# Antibody Fv design against KhpA

The target is the RNA-binding protein KhpA from unclassified Elusimicrobiota.

Target sequence: MKDVLMYIIGSLVENPQAVKVGVAEDGDVVRFKLEVASSDRGKVIGKEGRVVKSIRTVLQTAAARQNKKVYLDID

Starting Fv, numbered sequentially along each chain: VH: EVQLVESGGGLVQPGGSLRLSCATSGFTFSGYHMSWVRQPPGKALEWLGFIRNEVDGDTTEYSASVKGRFSISRDNSQSILYLQMNTLRAEDSATYYCARSDYDSRAFQYWGQGTSVTVSS VL: DIVMTQSPSSLAVSAGEKVTMSCKSSQSLLDEDLNDNYLAWYQQKPGQSPKLLIYWASVRESGVPDRFTGSGSGTDFTLTINGVQAEDLAVYYCKQSYDLNTFGGGTKLELK

A model of the two together, with the target as the first chain:
Amino acid sequence: MKDVLMYIIGSLVENPQAVKVGVAEDGDVVRFKLEVASSDRGKVIGKEGRVVKSIRTVLQTAAARQNKKVYLDID
Amino acid sequence: EVQLVESGGGLVQPGGSLRLSCATSGFTFSGYHMSWVRQPPGKALEWLGFIRNEVDGDTTEYSASVKGRFSISRDNSQSILYLQMNTLRAEDSATYYCARSDYDSRAFQYWGQGTSVTVSS
Amino acid sequence: DIVMTQSPSSLAVSAGEKVTMSCKSSQSLLDEDLNDNYLAWYQQKPGQSPKLLIYWASVRESGVPDRFTGSGSGTDFTLTINGVQAEDLAVYYCKQSYDLNTFGGGTKLELK
Repeated sequence: MKDVLMYIIGSLVENPQAVKVGVAEDGDVVRFKLEVASSDRGKVIGKEGRVVKSIRTVLQTAAARQNKKVYLDID
Repeated sequence: EVQLVESGGGLVQPGGSLRLSCATSGFTFSGYHMSWVRQPPGKALEWLGFIRNEVDGDTTEYSASVKGRFSISRDNSQSILYLQMNTLRAEDSATYYCARSDYDSRAFQYWGQGTSVTVSS
Repeated sequence: DIVMTQSPSSLAVSAGEKVTMSCKSSQSLLDEDLNDNYLAWYQQKPGQSPKLLIYWASVRESGVPDRFTGSGSGTDFTLTINGVQAEDLAVYYCKQSYDLNTFGGGTKLELK
């Protein structure tokens, strides 16, 4: 799942070198903490959160086989 | 460290106005929706409204109870959230909190300590 | 507007007991695309700001003890405390965020 997230974000941002992804698991929850350059934050979130919702939907589909929920925090 | 600090509360007469501030630090303020919540002494929490993040145009939504009297704004360059309260009434007496919404879950992960507003003759 | 109803309004239990409290919404809180409910639980201890306990109806916030369990979907939600401790004395609020935000009226937990 981390590799999928890194691939998607790298395709969206102008500054891929600033991208950092932390992963933490707590029971049935997988939490991603995503850092991007300030100028790229809007590209990752998208209008009305549509981009970040799509990213989570993809990650959630990958996690569904393991009965896990995905939480994505964009710093 | 994420911090939210409300200020500007105090004693005000009915019909008066007051502007509350919420100073923020430790996160990219412009990227988050922000809410105001109040709690009269001994009563339940009441959501008042929010202001959307910069990508969504800093647009606002209000609860029916304060719509038309309260106005939320933000200064994204200074990372400050504001609540302008007009035509104040005794029932507006409460502790006022600012809160940061998580973009994914919409839960209020971080809260300020609150600032007290008393509307009294 | 979505109405949130919590019950009971208060309860008193002995330390170590199991506590269950209810939160009902007037409309479904389920986002069918995400298969998640926009329902959160908050704890407010006397003289303190509210603290997030549970989001997505069932996911514990970081640092929240596992004796706190959220469950339910759609319109009916439950917070359970399995083995109540003295530090759990608080008022508990549910909040919907499906359409804007609405808090429930709260459930006050007291120890006998």

All structures and binding effects described here are computed predictions, not measurements.

## CDR-H2 and the light-chain loops

Variant 1 combines VH D56G with VL L34F and is predicted to bind far worse than the starting design. Originally, VH D56 lies against target E48 and hydrogen-bonds to its backbone, while VL L34 rests on target K53. The variant cannot be placed reliably on the target, so its contacts are unknown and neither mutation can be singled out.

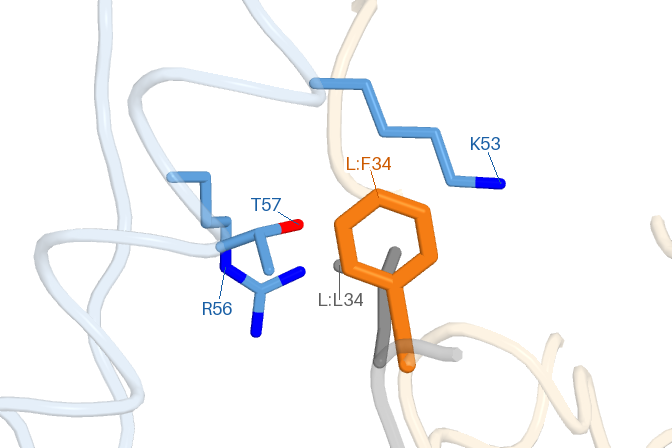
VL L34F, overlaid on the earlier pose near target K53, R56 and T57, with the old side chain gray, the new one orange and target residues blue. The close-ups each come from a single predicted structure, whose polar contacts are dashed; the text follows the consensus of the predictions, so the two can differ.

Variant 2, VL D36Q with VL W56Q, is predicted to be severely damaging. VL D36 forms salt bridges with target R56 and K69, and VL W56 leans on that same arginine. No dependable pose emerges, but glutamines offer neither the charge nor the broad ring that plausibly suit this basic patch.

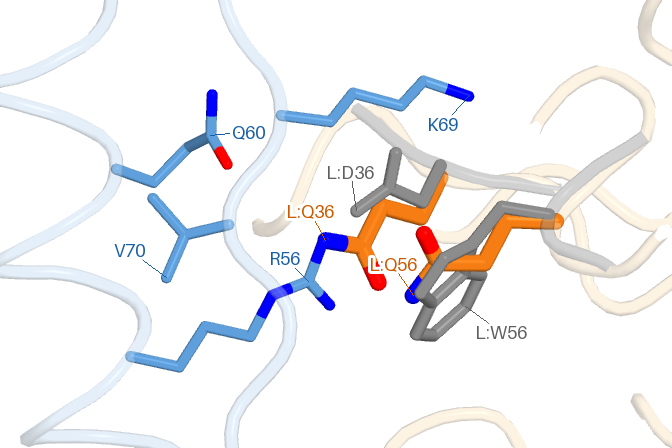
VL D36Q and W56Q, overlaid on the earlier pose near target R56, Q60, K69 and V70.

## CDR-H3, CDR-H1 and their surroundings

Variant 3 pairs VH D102N with VL S58P and is predicted to improve binding, becoming the incumbent. VH D102 sits near the like charge of target D73, which the neutral asparagine merely grazes. VL P58 brushes target Y71, where serine has no steady contact. VL Y55 gains a hydrogen bond to target D73, although the VH Y32 hydrogen bond to target R41 and the VH D104 salt bridge to target R56 disappear. Relief of repulsion is a plausible explanation, but the proline may also contribute.

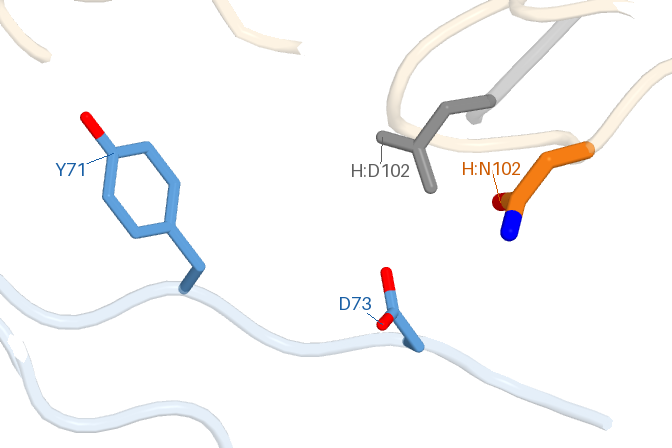
VH D102N with target Y71 and D73.

Variant 4, VH Y32Q, is predicted to bind worse. Tyrosine packs against target R41, whereas glutamine only skims target I74. The pose shifts, creating a salt bridge from VH R100 to target D73 but separating VL Y55 from that aspartate. The ring may help hold the binder's orientation.

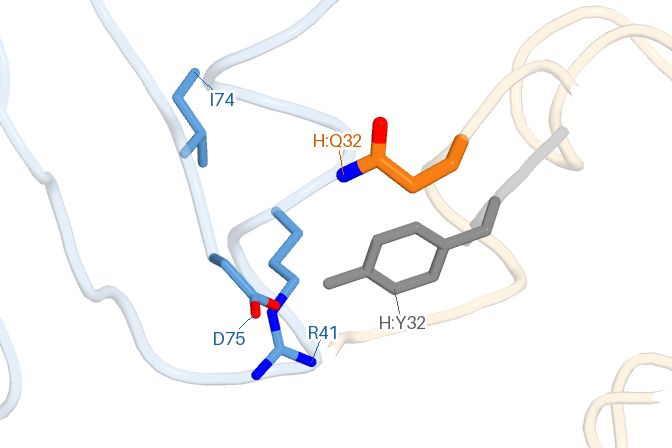
VH Y32Q with target R41, I74 and D75.

Variant 5, VH F108L, is predicted to be advantageous and is carried forward. Neither side chain contacts the target steadily, yet VH Y32 regains its hydrogen bond to target R41, and VH D104 its salt bridge to target R56. The effect is presumably indirect, perhaps through how CDR-H3 settles.

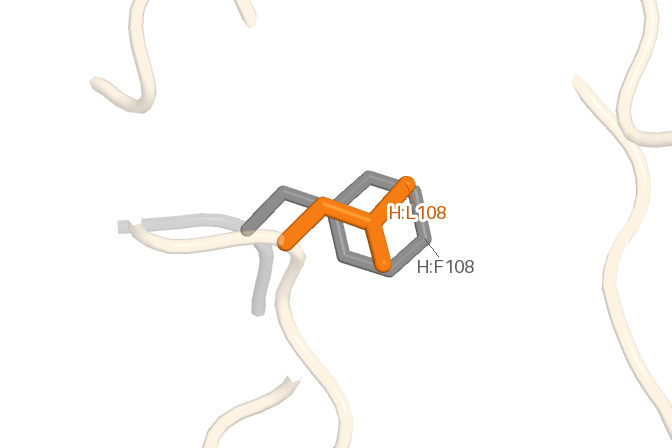
VH F108L, with no target residue close enough to draw.

Variant 6 introduces VH G31R and VL L34T and is far inferior by the score. In the incumbent, the VH G31 backbone hydrogen-bonds to target R41, and VL L34 nestles against target K53, R56 and T57. The variant's pose is uncertain. Placing one arginine near another could be costly, as could shortening the leucine.

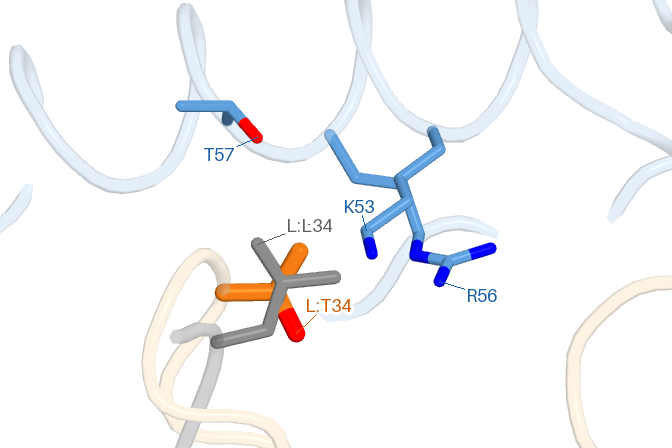
VL L34T with target K53, R56 and T57.

Variant 7, VH Y32K with VL V59A, is predicted to impair binding greatly. VH Y32 engages target R41, while VL V59 covers target R31 and Y71. Without a trustworthy new pose, repulsion between lysine and arginine and reduced packing by alanine remain conjectures.

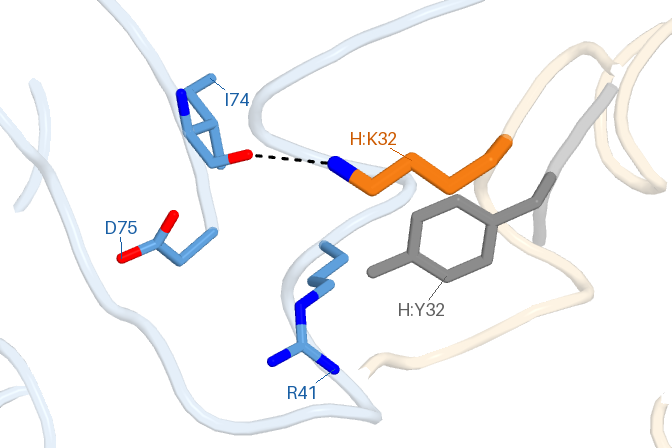
VH Y32K with target R41, I74 and D75.

Variant 8, VH Q109D, is predicted to bind much worse. Glutamine lightly touches target D75, and aspartate makes no lasting contact. VH D104 also loses its hold on target V52 and its salt bridge to target R56, and VH V55 leaves target K47. Added negative charge near an acidic residue may unsettle the wider interface.

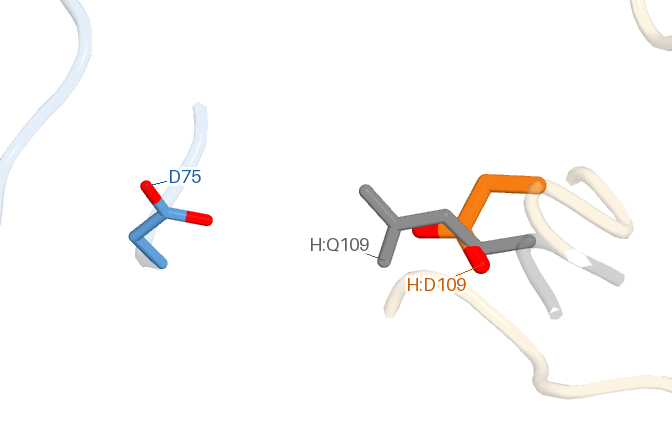
VH Q109D with target D75.

## Around the target's Y71–I74 strand

Variant 9, VH D104T, is predicted to bind better and becomes the incumbent. Threonine gives up the salt bridge to target R56 but packs against target V52, R56 and I74 and hydrogen-bonds to the target L72 backbone. VH N102 gains hydrogen bonds to target D73 and the I74 backbone, while VH Y32 loses its bond to target R41. A compact side chain bearing both methyl and hydroxyl groups seems to suit this partly hydrophobic site better than a charge.

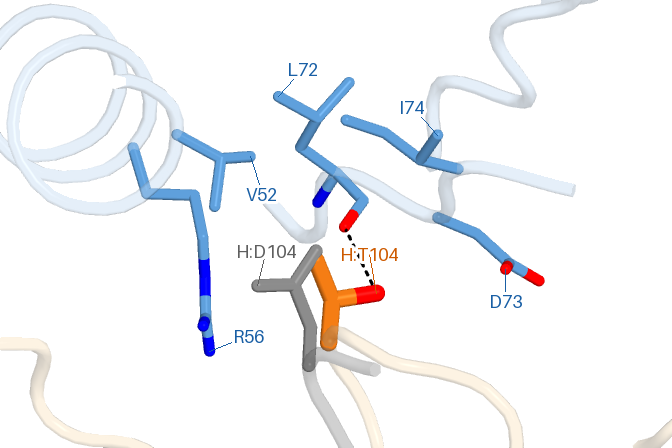
VH D104T with target V52, R56, L72, D73 and I74.

Variant 10 combines VH D56R with VL W56Y and is predicted to be highly damaging. Arginine loses the aspartate's hydrogen bond to the target E48 backbone. In this incumbent, VL W56 spans target Y71, L72 and D73, but the smaller tyrosine covers only Y71. VH N102 also loses its bonds to the strand. Either mutation could be responsible.

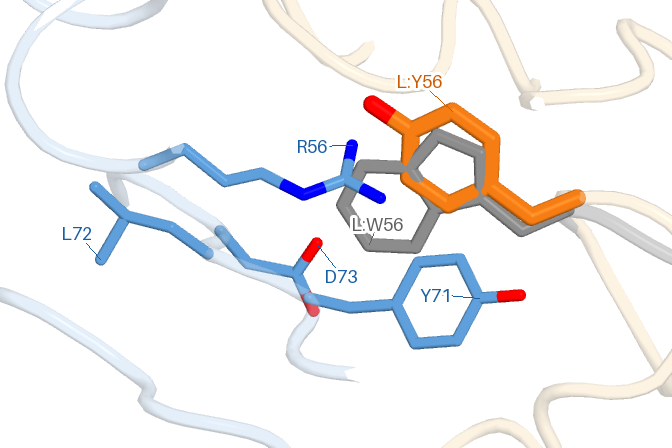
VL W56Y with target R56, Y71, L72 and D73.

Variant 11, VH T104Q, is inferior by the score. Glutamine keeps the contacts with target V52, L72 and I74 but no longer packs against target R56. VH N102 loses its bond to the target I74 backbone, though VH Y32 recovers its bond to target R41. The longer, more flexible side chain probably fits less snugly.

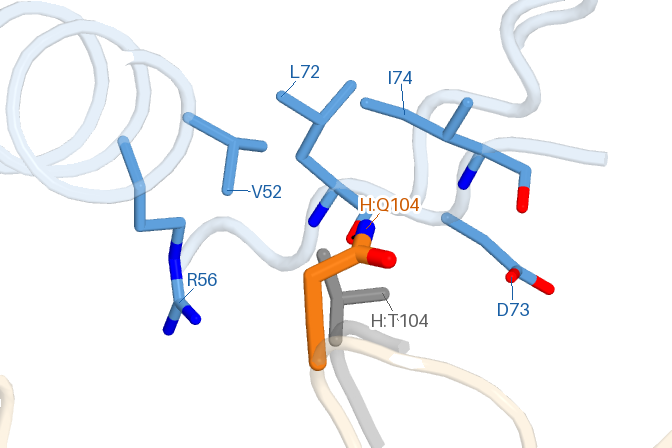
VH T104Q with target V52, R56, L72, D73 and I74.

Variant 12, VH Y103Q with VL W56I, is predicted to impair binding sharply. VH Y103 lies across target I45, G49 and V52, whereas glutamine retains only I45. VL I56 likewise keeps target Y71 but releases L72 and D73. The loss of aromatic surface is a likely cause, though each ring's share is unknown.

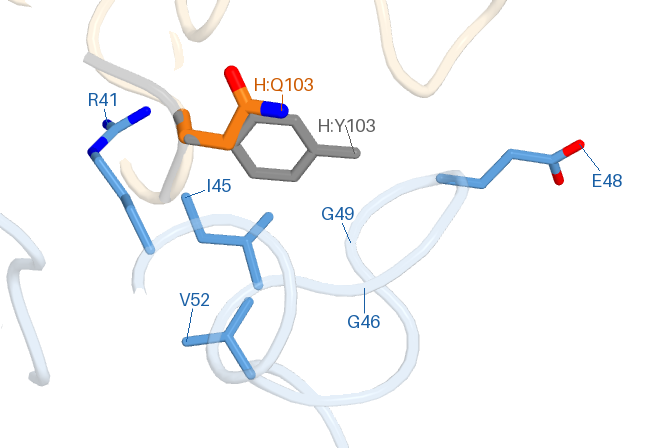
VH Y103Q with target I45, G49, V52 and nearby residues.

Variant 13 pairs VH Y103F with VL S62D and is predicted to be tolerated, with no clear change, so the incumbent stays. Phenylalanine preserves the packing against target I45, G49 and V52 but lacks the hydroxyl that bonds to the G49 backbone. VL D62 turns a glancing contact with target K33 into a salt bridge. The hydroxyl may be dispensable, or the loss and gain may cancel.

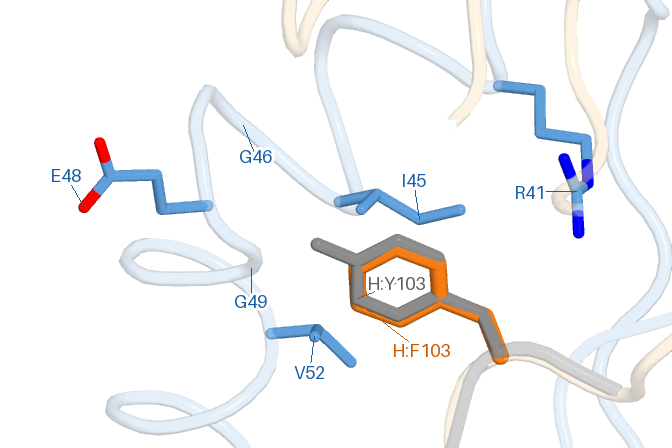
VH Y103F with target I45, G49, V52 and nearby residues.

## CDR-H1 and the light-chain flank

Variant 14, VH Y32M with VL S62I, is predicted to bind far worse. Methionine still rests on target R41, and isoleucine sits more firmly against target K33 than serine does. Elsewhere, VL Y38 loses its hydrogen bond to target R56. These contacts do not readily explain so large a decline.

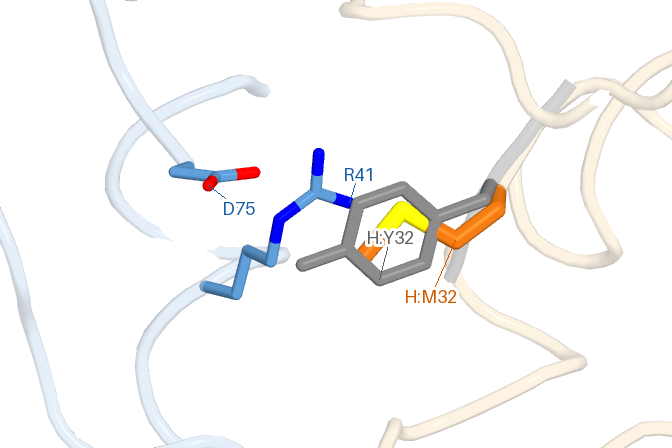
VH Y32M with target R41 and D75.

Variant 15, VH G31Y, is predicted to be damaging. The backbone hydrogen bond to target R41 survives and the ring adds no contact, while VH T104 loses its bond to the target L72 backbone. The extra bulk may disturb the fit indirectly.

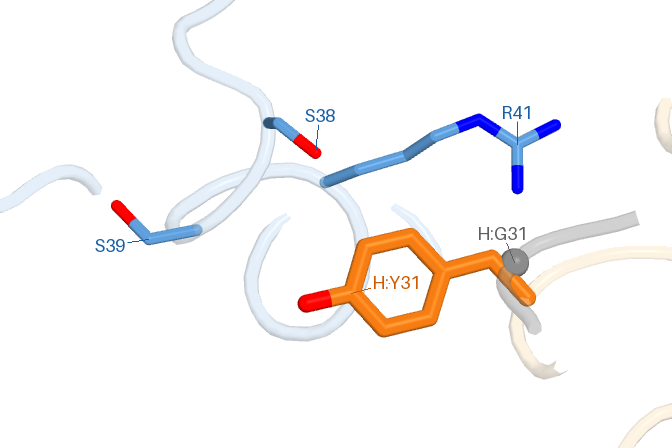
VH G31Y with target S38, S39 and R41.

Variant 16, VH Y32V, is predicted to impair binding. Valine scarcely reaches target R41, and a salt bridge gained between VL D31 and target K53 does not compensate. As with glutamine, the result suggests that a broad ring suits the arginine's flat surface.

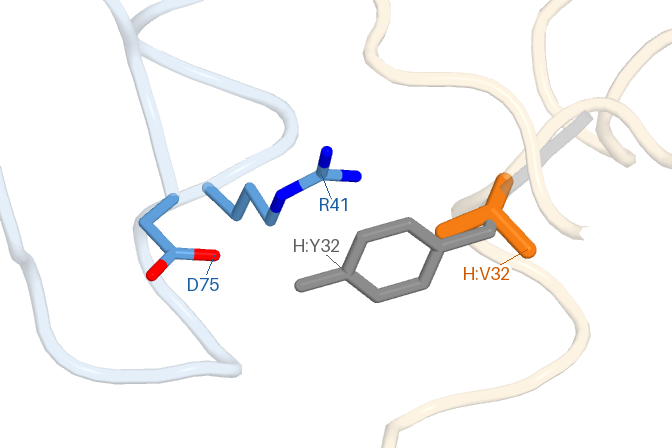
VH Y32V with target R41 and D75.

Variant 17, VL R60G, is about level by the score and is not retained. Arginine only brushes target D26 and R31, and glycine keeps a faint contact with the latter, so this side chain appears to contribute little.

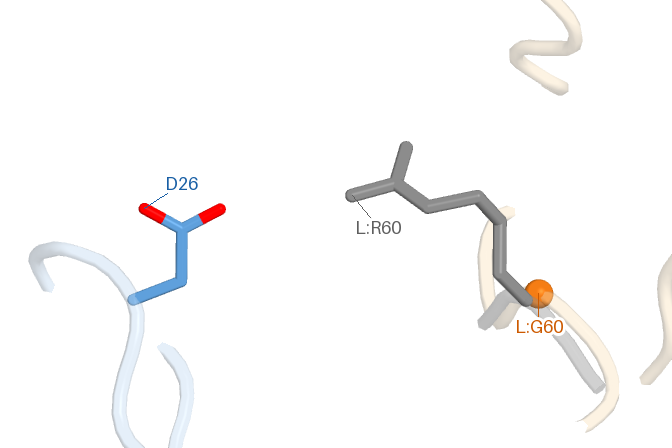
VL R60G with target D26.

Variant 18 combines VH G31I with VL Y38H and is predicted to be strongly damaging. VH I31 packs against target R41 in place of glycine's backbone hydrogen bond. VL H38, shorter than tyrosine, loses the hydrogen bond to target R56, and VH T104 also parts from that arginine. Lost polar contacts at either site could account for the result.

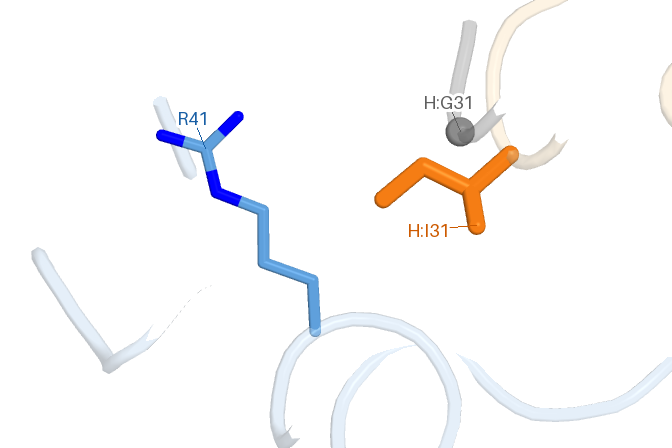
VH G31I with target R41.

## The whole interface

The best design is variant 9, which carries VH D102N, D104T and F108L together with VL S58P. It is predicted to bind far better than the starting Fv, and its interface is modelled with confidence.

Final sequence: VH: EVQLVESGGGLVQPGGSLRLSCATSGFTFSGYHMSWVRQPPGKALEWLGFIRNEVDGDTTEYSASVKGRFSISRDNSQSILYLQMNTLRAEDSATYYCARSNYTSRALQYWGQGTSVTVSS VL: DIVMTQSPSSLAVSAGEKVTMSCKSSQSLLDEDLNDNYLAWYQQKPGQSPKLLIYWAPVRESGVPDRFTGSGSGTDFTLTINGVQAEDLAVYYCKQSYDLNTFGGGTKLELK

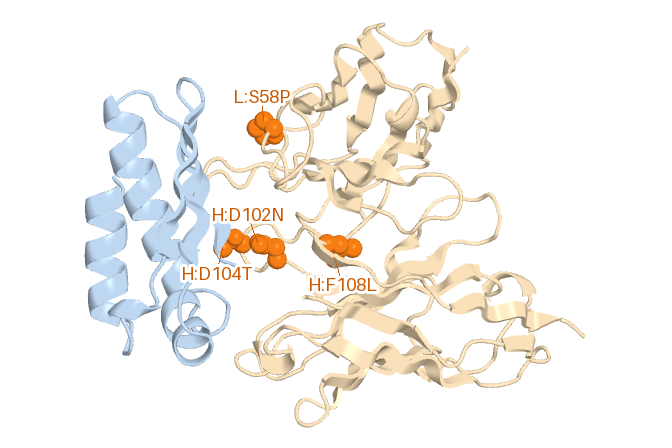
The final complex, with the target pale blue, the binder pale orange and side chains that differ from the start as orange spheres.

The predictions favor a CDR-H3 that meets the target's L72–I74 stretch and the adjacent helices with neutral side chains. That means an amide at VH 102 beside target D73, an aromatic ring at VH 103 over target I45, G49 and V52, and a compact threonine at VH 104. Leucine is preferred to phenylalanine at VH 108, away from direct contact. At target R41, glycine at VH 31 and tyrosine at VH 32 fare best.

On the light chain, the predictions favor acidic VL D33 and D36 facing target K53, R56 and K69, with VL L34 packing alongside and VL Y38 hydrogen-bonding to target R56. The large rings of VL Y55 and W56 cover the target strand. Support for these residues, and for VH D56 at the target E48 backbone, comes from modelled contacts and paired mutations, so their individual importance is less certain.

The changes to avoid are negative charge near target D73 or D75, bulk at VH 31, and smaller replacements for the rings at VH 32 or VL 56. VL 60 appears permissive. An added salt bridge is no guarantee of better predicted binding, and at VH 104 close packing with a hydrogen bond to the target backbone is preferred to one.